# Side-chain edits in a minibinder against the exodeoxyribonuclease 7 small subunit

A helical glycine, with no side chain of its own, lay among bulky hydrophobic residues at the chosen site on the exodeoxyribonuclease 7 small subunit. A 79-residue minibinder was modelled with its two helices against this surface. Every structure and binding outcome described here came from computation, not experiment.

Target sequence: MTFEEKLTKLSQIVEKLEEGSDLPLESSLKLFEEGIGLVVSCREMLETAEQRVTNLLETDEPQTANRK

Starting binder: SPEEEEERIRELRERIIEAKEQLIKLGYKFLDRAQKYVDRKLEAGDDDEERYLELSEEIRELYKELEEAKEELEELKKQ

This is the structural model for those sequences.
């Protein structure tokens, strides 16, 4: 599941909760566990992407040889 | 081209910042709704009180993680 698909799914869960639906206990727990899992997973994906950008910036800083 | 590569890295950074902002906003919205629902069920005295209390603790832990992410994001934007 891509990052965008995870955000879309999380948004759908939020909409269900905003409607104030009277869900059975098991359905409610499933939605909450799924929503928590999506937030955690999305955060991990962003941390990985941030590390990749950081790595690119560190390797994209060429040191010009000093002319002596 | 070095200029095209530098611009691509800048675009990636901006996309990550925007995605992080989206996630934090949506995460808070989700947690707020989930906590309100749990509070309502606990107040009503449902038989499954222990399960709702466990869920409330997970929600509280994720709030802390989002607060940390938000602080980290705000410091990143100052650079």
């Amino acid at each position: 599941m891509t990052f965008e698909e995870k955000l879309t799914k999380l948004s759908q869960i939020v909409e269900k909760l905003e409607e104030g639906s009277d869900l059975p206990l098991e359905s409610s727990l499933k939605l909450f566990e799924e929503g928590i899992g999506l937030v955690v997973s999305c955060r991990e994906m962003l941390e990985t992407a941030e590390q990749r950008v950081t790595n690119l910036l560190e390797t994209d800083e060429p040191q010009t040889a000093n002319r002596k | 081209s070095p200029e095209e590569e530098e611009e691509r890295i800048r675009e990636l950074r901006e996309r990550i910042i925007e995605a992080k902002e989206q996630l934090i906003k949506l995460g808070y919205k989700f947690l707020d709704r989930a906590q309100k629902y749990v509070d309502r069920k606990l107040e009503a005295g449902d038989d499954d009180e222990e399960r709702y209390l466990e869920l409330s603790e997970e929600i509280r832990e994720l709030y802390k993680e989002l607060e940390e992410a938000k602080e980290e994001l705000e410091e990143l934007k100052k650079q």

Each round edited the best binder so far, termed the template, and was judged against it.

## The first helix and the hydrophobic face

With Gln22Leu and Phe30Leu, the round 1 binder was predicted to grip the target less well. Binder Phe30 had spanned target Leu10, Ile13, Val14, Leu17, Phe32, Gly35 and Ile36, whereas leucine reached only Gly35 and Ile36. Binder position 22 stayed against target Leu7, so the missing ring was the likelier cause, although neither edit was isolated.

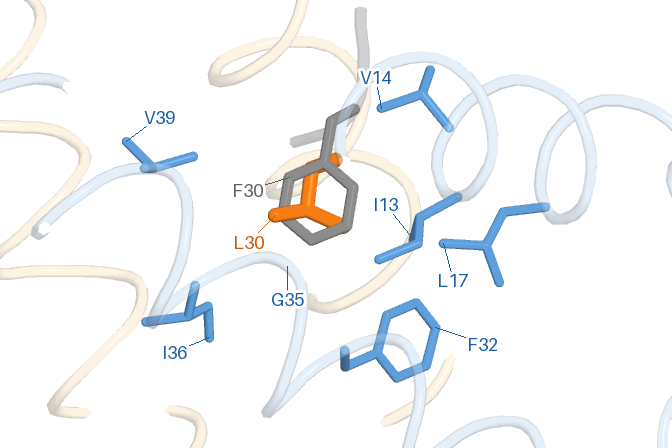
Phe30Leu near target Phe32, Gly35 and Ile36, with the old side chain gray, the new one orange and target residues blue. These views use one predicted model apiece and draw its polar contacts as dashes; only those that persist from model to model count as bonds in the text.

In round 2, Lys20Ala with Val38Thr was expected to weaken binding. Binder Lys20 had rested on target Leu46 and formed a salt bridge with Glu50, both of which alanine scarcely reached. Binder position 38 gave up only a glancing contact with target Phe32, suggesting that the lysine mattered more.

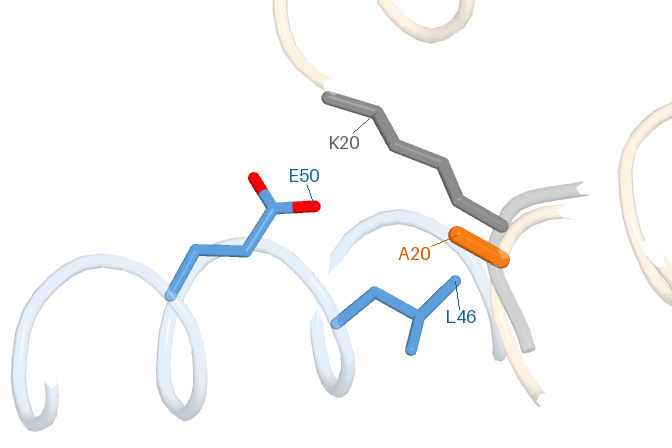
Lys20Ala beside target Leu46 and Glu50.

Round 3 introduced Ala19Phe and Tyr37Leu, and predicted binding deteriorated. Binder Phe19 added target Leu46 to an existing contact with Phe3. Binder Leu37, lacking both hydroxyl and ring, lost the hydrogen bond to target Ser28 and the packing against Phe32, which may have outweighed that gain.

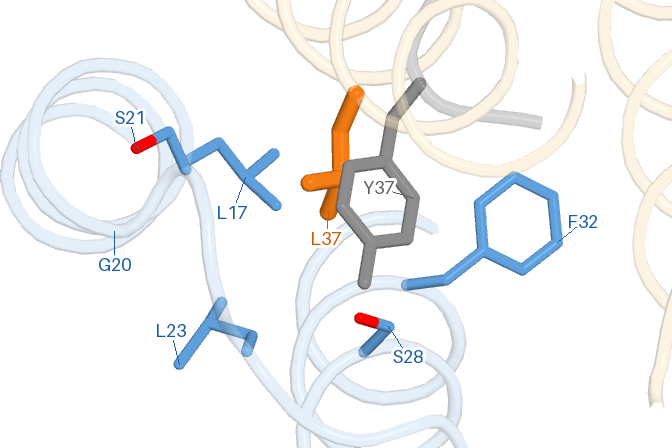
Tyr37Leu near target Ser28 and Phe32.

Round 4, Ala19Ser with Phe30Trp, amounted to a predicted setback. Binder Ser19 touched target Phe3 and Leu46, but the tryptophan, despite its size, no longer packed against target Ile13 or Leu17. The broader indole may have fitted the hollow over the glycine poorly.

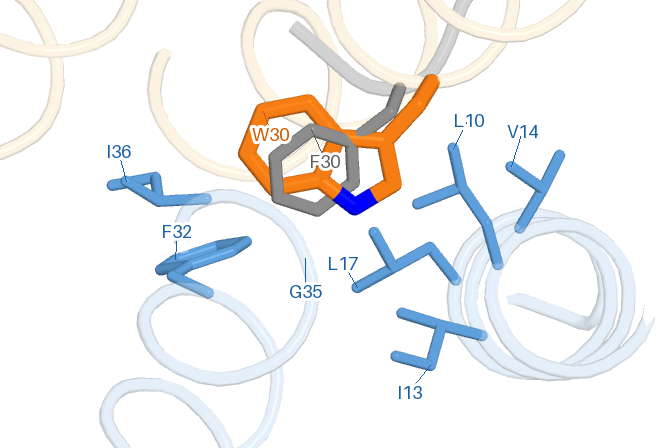
Phe30Trp among target Ile13, Leu17, Phe32 and Gly35.

Leu12Ala and Phe30Tyr yielded a round 5 binder modelled to hold the target less firmly. Binder Tyr30 kept most of the ring's contacts and hydrogen-bonded to the backbone of target Phe32 and Ile36, while binder position 12 still only grazed target Val53. The contacts offered no clear explanation, though burying a hydroxyl can be costly.

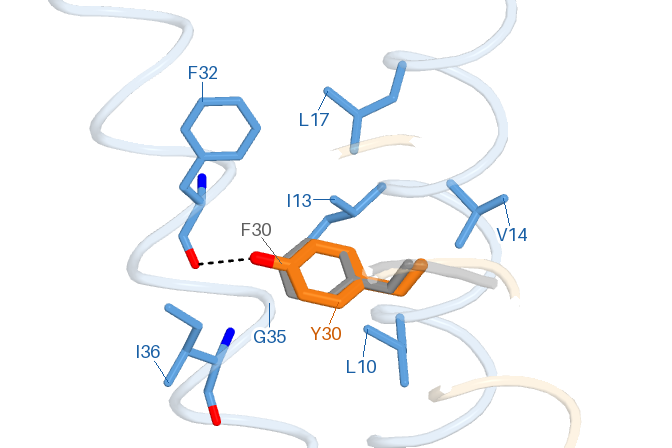
Phe30Tyr among target Leu10, Phe32 and Ile36.

The round 6 variant, Leu23Asn with Asp48Leu, was predicted to be less able to bind. Binder Leu23 had nestled among target Leu7, Val39, Cys42, Arg43 and Leu46, and asparagine kept only Leu46. Binder loop position 48 stayed on target Leu25, so a polar amide in a largely nonpolar patch was the probable liability.

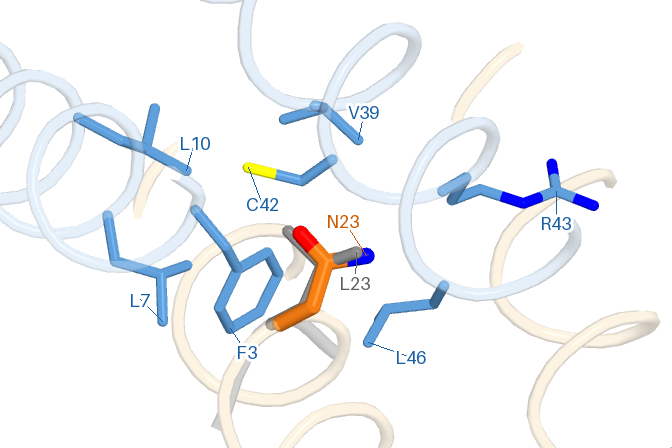
Leu23Asn near target Leu7, Val39, Cys42 and Leu46.

## The second helix

With Glu5Pro and Leu62Trp, the round 7 binder was predicted to grip the target better. Binder Trp62 kept target Ile36 and exchanged Val39 for Val40, while binder Glu58 and Ile59 settled against target Phe32. Binder position 5 made no lasting contact in either form. The large ring plausibly suited this nonpolar flank, but the edits were not separated here, and both entered the template.

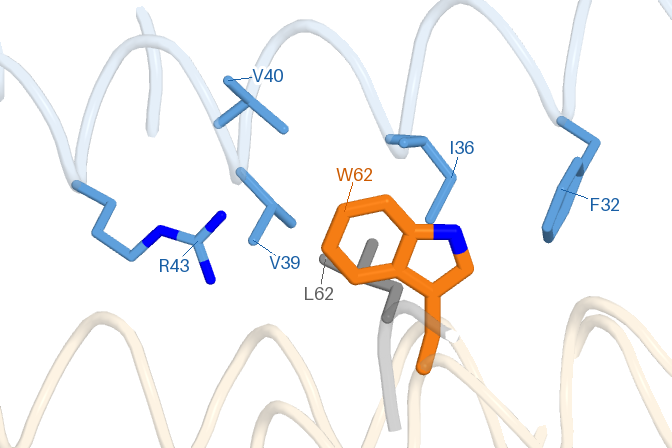
Leu62Trp near target Ile36, Val39 and Val40.

## The target loop and adjoining pocket

In round 8, Arg40Phe was expected to weaken binding. Binder Arg40 had only brushed target Leu17 and Gly20, whereas the phenylalanine packed against target Ser21, as binder Tyr37 now did. These gains did not explain the result, although an exposed, polar loop may be a poor partner for a hydrophobic ring.

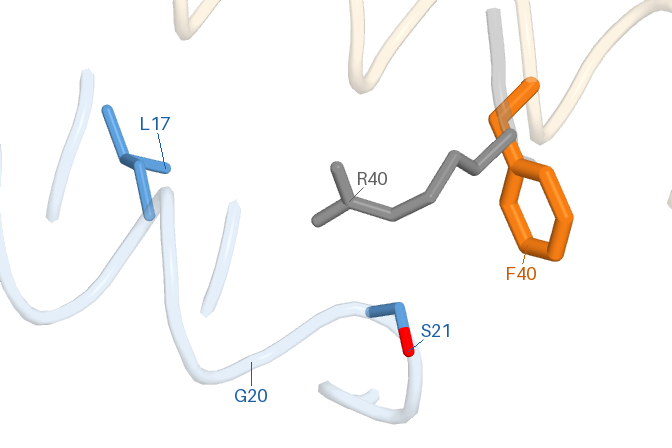
Arg40Phe near target Leu17, Gly20 and Ser21.

Round 9 tested Phe30Ala alone, and predicted binding deteriorated sharply. The ring had bridged both target helices, but the methyl group merely grazed target Val14 and Leu17. Binder Arg33 also lost its salt bridge to target Glu18. An emptied pocket was the likely cause, marking Phe30 as an anchor of the binder.

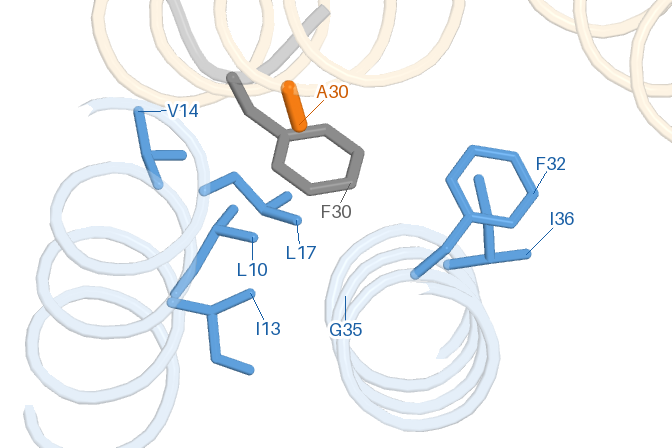
Phe30Ala among target Val14, Leu17, Phe32 and Gly35.

Round 10, Arg33Asn with Tyr37Gln, was computed to be a neutral change. The salt bridge to target Glu18 and the hydrogen bond to Ser28 disappeared, but binder Asn33 and Gln37 hydrogen-bonded to the backbone of target Val14 and Leu17, respectively. The new polar contacts may have offset the losses. Neither edit was kept.

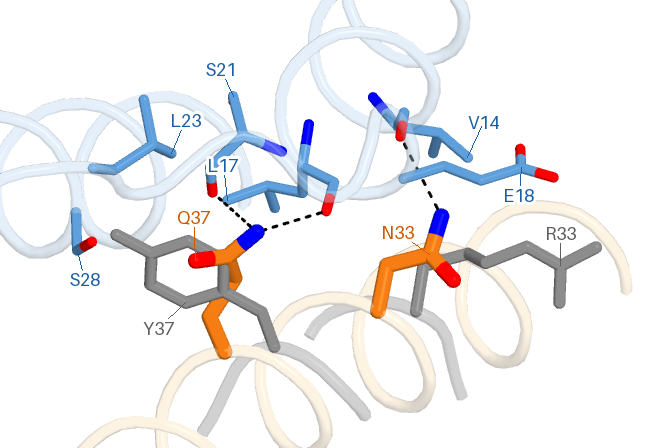
Tyr37Gln and Arg33Asn near target Val14, Leu17, Glu18 and Ser28.

## The two ends of the interface

Ile9Pro yielded a round 11 binder modelled to hold the target more firmly, and it joined the template. Like isoleucine, the proline lay against target Leu56 and Leu57. Binder Leu12, Tyr37 and Leu55 gained packing with target Val53, Ser21 and Leu29, respectively, although the hydrogen bond to target Ser28 was lost. Proline restricts the backbone and may have subtly reseated the first helix.

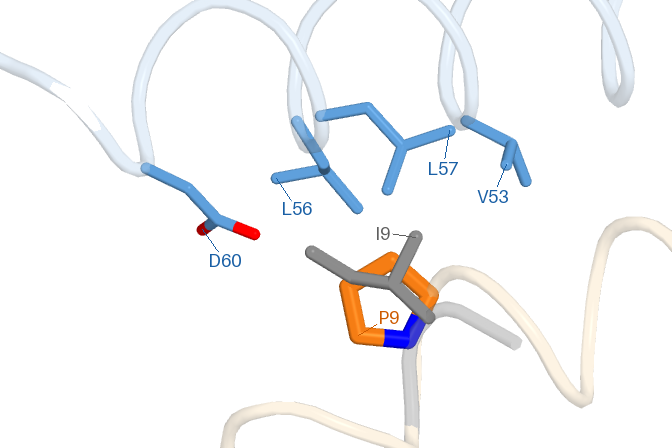
Ile9Pro near target Val53, Leu56 and Leu57.

The Ile16Phe variant of round 12 was predicted to be far less able to bind. Both side chains touched target Ala49, Glu50 and Val53, but binder Pro9 lost target Leu56, and binder Tyr37 lost its packing against target Ser21 and Leu23. The ring may have been too bulky for this seam, displacing the helix.

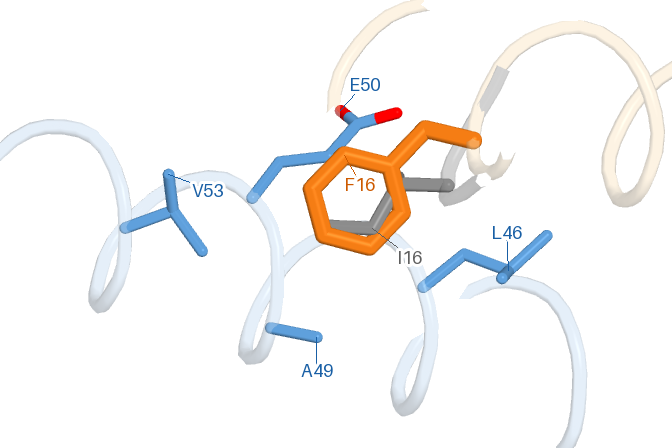
Ile16Phe against target Ala49, Glu50 and Val53.

Round 13 combined Lys41His and Asp47Ile, and predicted binding held steady. Binder position 41 traded a hydrogen bond to the backbone of target Ser21 for one to Ser28. Both new side chains met target Leu25 as binder Asp48 and Arg51 left it, apparently an even exchange. The template was unchanged.

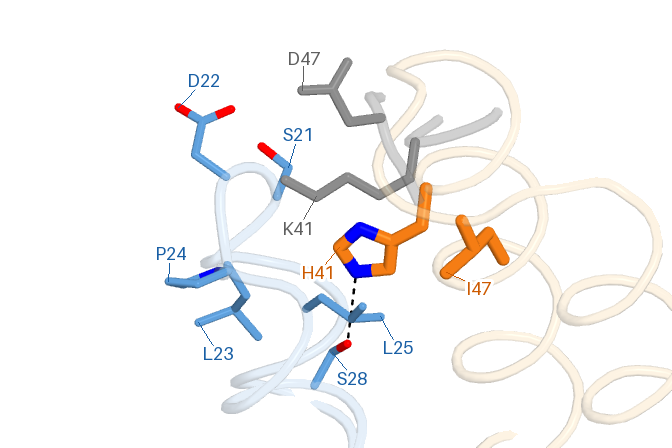
Lys41His and Asp47Ile near target Ser21, Leu25 and Ser28.

## Along the target's second helix

With Leu31Ile, the round 14 binder was predicted to grip the target less well. Either isomer only skimmed target Phe32 and Ile36, but binder Gln22 and Tyr37 lost packing with target Leu7 and Leu23, respectively. The effect was probably indirect, perhaps because a β-branched side chain sat less comfortably in the binder's helix.

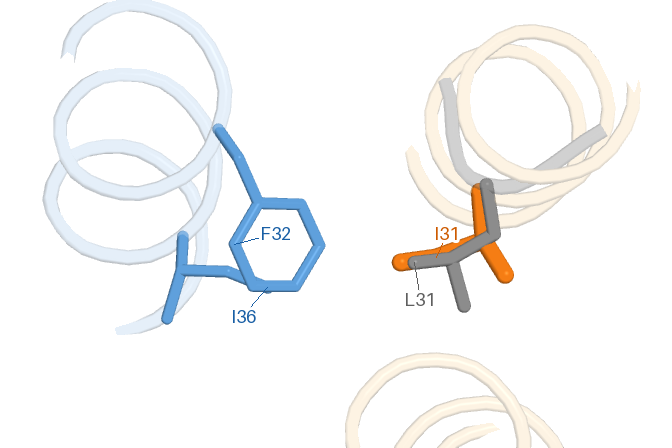
Leu31Ile near target Phe32 and Ile36.

In round 15, Ile16Arg with Ala69Leu was expected to weaken binding. The arginine kept target Glu50 but lost Ala49 and Val53, and it formed no salt bridge in return. Binder Leu69 hardly reached target Arg43, so the loss of compact hydrophobic packing seemed the likelier cause.

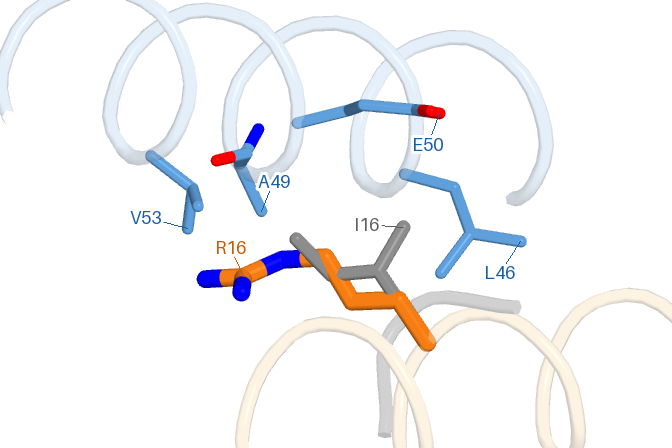
Ile16Arg near target Ala49, Glu50 and Val53.

Round 16, Trp62Leu with Ala69Gly, amounted to a predicted setback. The restored leucine kept target Ile36 and moved from Val40 back to Val39. This agreed with round 7 in favoring tryptophan, although binder Gly69, which made no steady target contact, may also have loosened the binder's second helix.

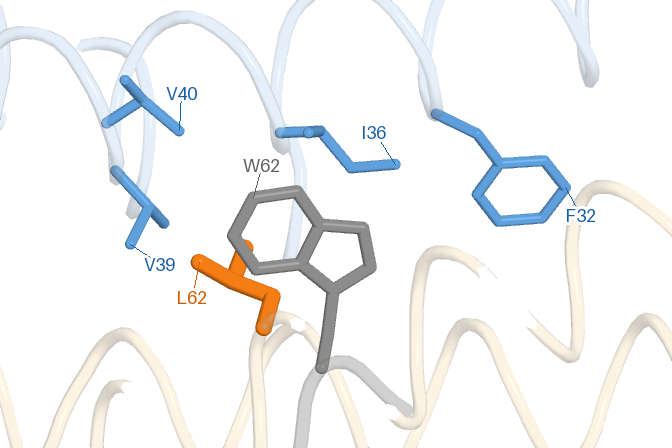
Trp62Leu near target Ile36, Val39 and Val40.

Leu76Met yielded a round 17 binder modelled to hold the target about as firmly as the template. Methionine lay against target Glu50, which leucine had only brushed. A flexible nonpolar chain beside a charged residue at the rim probably offered little, and the edit was not retained.

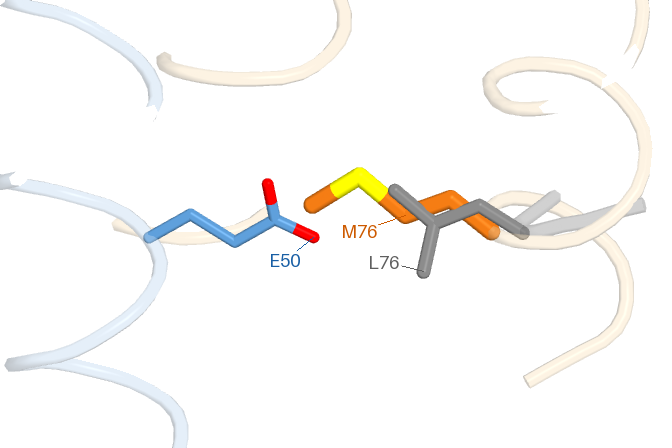
Leu76Met beside target Glu50.

The round 18 variant, Leu31Ser with Ala69Gly, was predicted to be less able to bind. Serine gave up leucine's faint contacts with target Phe32 and Ile36, and binder Tyr37 stopped packing against target Ser21 and Leu23. Neither new residue engaged the target and both favor helices less, suggesting a less stable binder fold.

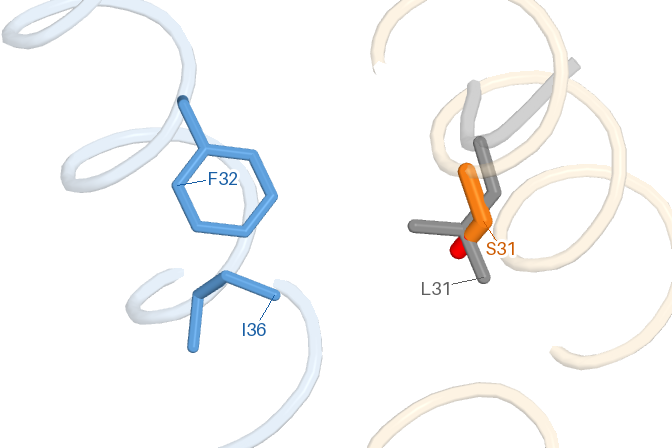
Leu31Ser near target Phe32 and Ile36.

## The interface as a whole

The best design was that of round 11, which carried Glu5Pro, Ile9Pro and Leu62Trp and was predicted to bind far better than the starting binder. Its interface was modelled with confidence.

Final binder: SPEEPEERPRELRERIIEAKEQLIKLGYKFLDRAQKYVDRKLEAGDDDEERYLELSEEIREWYKELEEAKEELEELKKQ

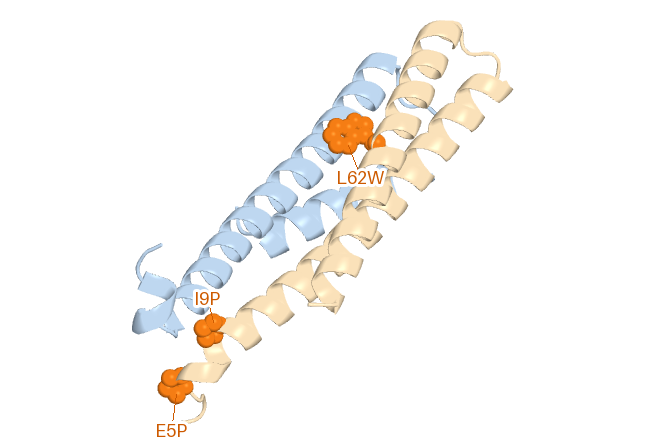
The final complex, with the target pale blue, the binder pale orange and the Glu5Pro, Ile9Pro and Leu62Trp side chains as orange spheres.

The predictions favored a binder centered on phenylalanine at position 30, lying over target Gly35 and reaching both target helices. Alanine there was strongly disfavored, and variants carrying leucine, tryptophan or tyrosine also fell behind, each alongside a second edit. Binder position 16 did best with a compact isoleucine against target Ala49 and Val53, and binder position 9 with proline against target Leu56 and Leu57. Paired edits further suggested leucine at binder position 23, tryptophan at 62 and lysine at 20, the last opposite target Glu50.

Near the target loop, the predictions tolerated polar replacements at binder positions 33, 37 and 41 that made new hydrogen bonds. They argued against phenylalanine at binder positions 16 and 40 and against replacing binder Leu31, despite its marginal contact. Less directly, they also disfavored polar or charged side chains at binder positions 16 and 23, and glycine at position 69 in the binder's second helix.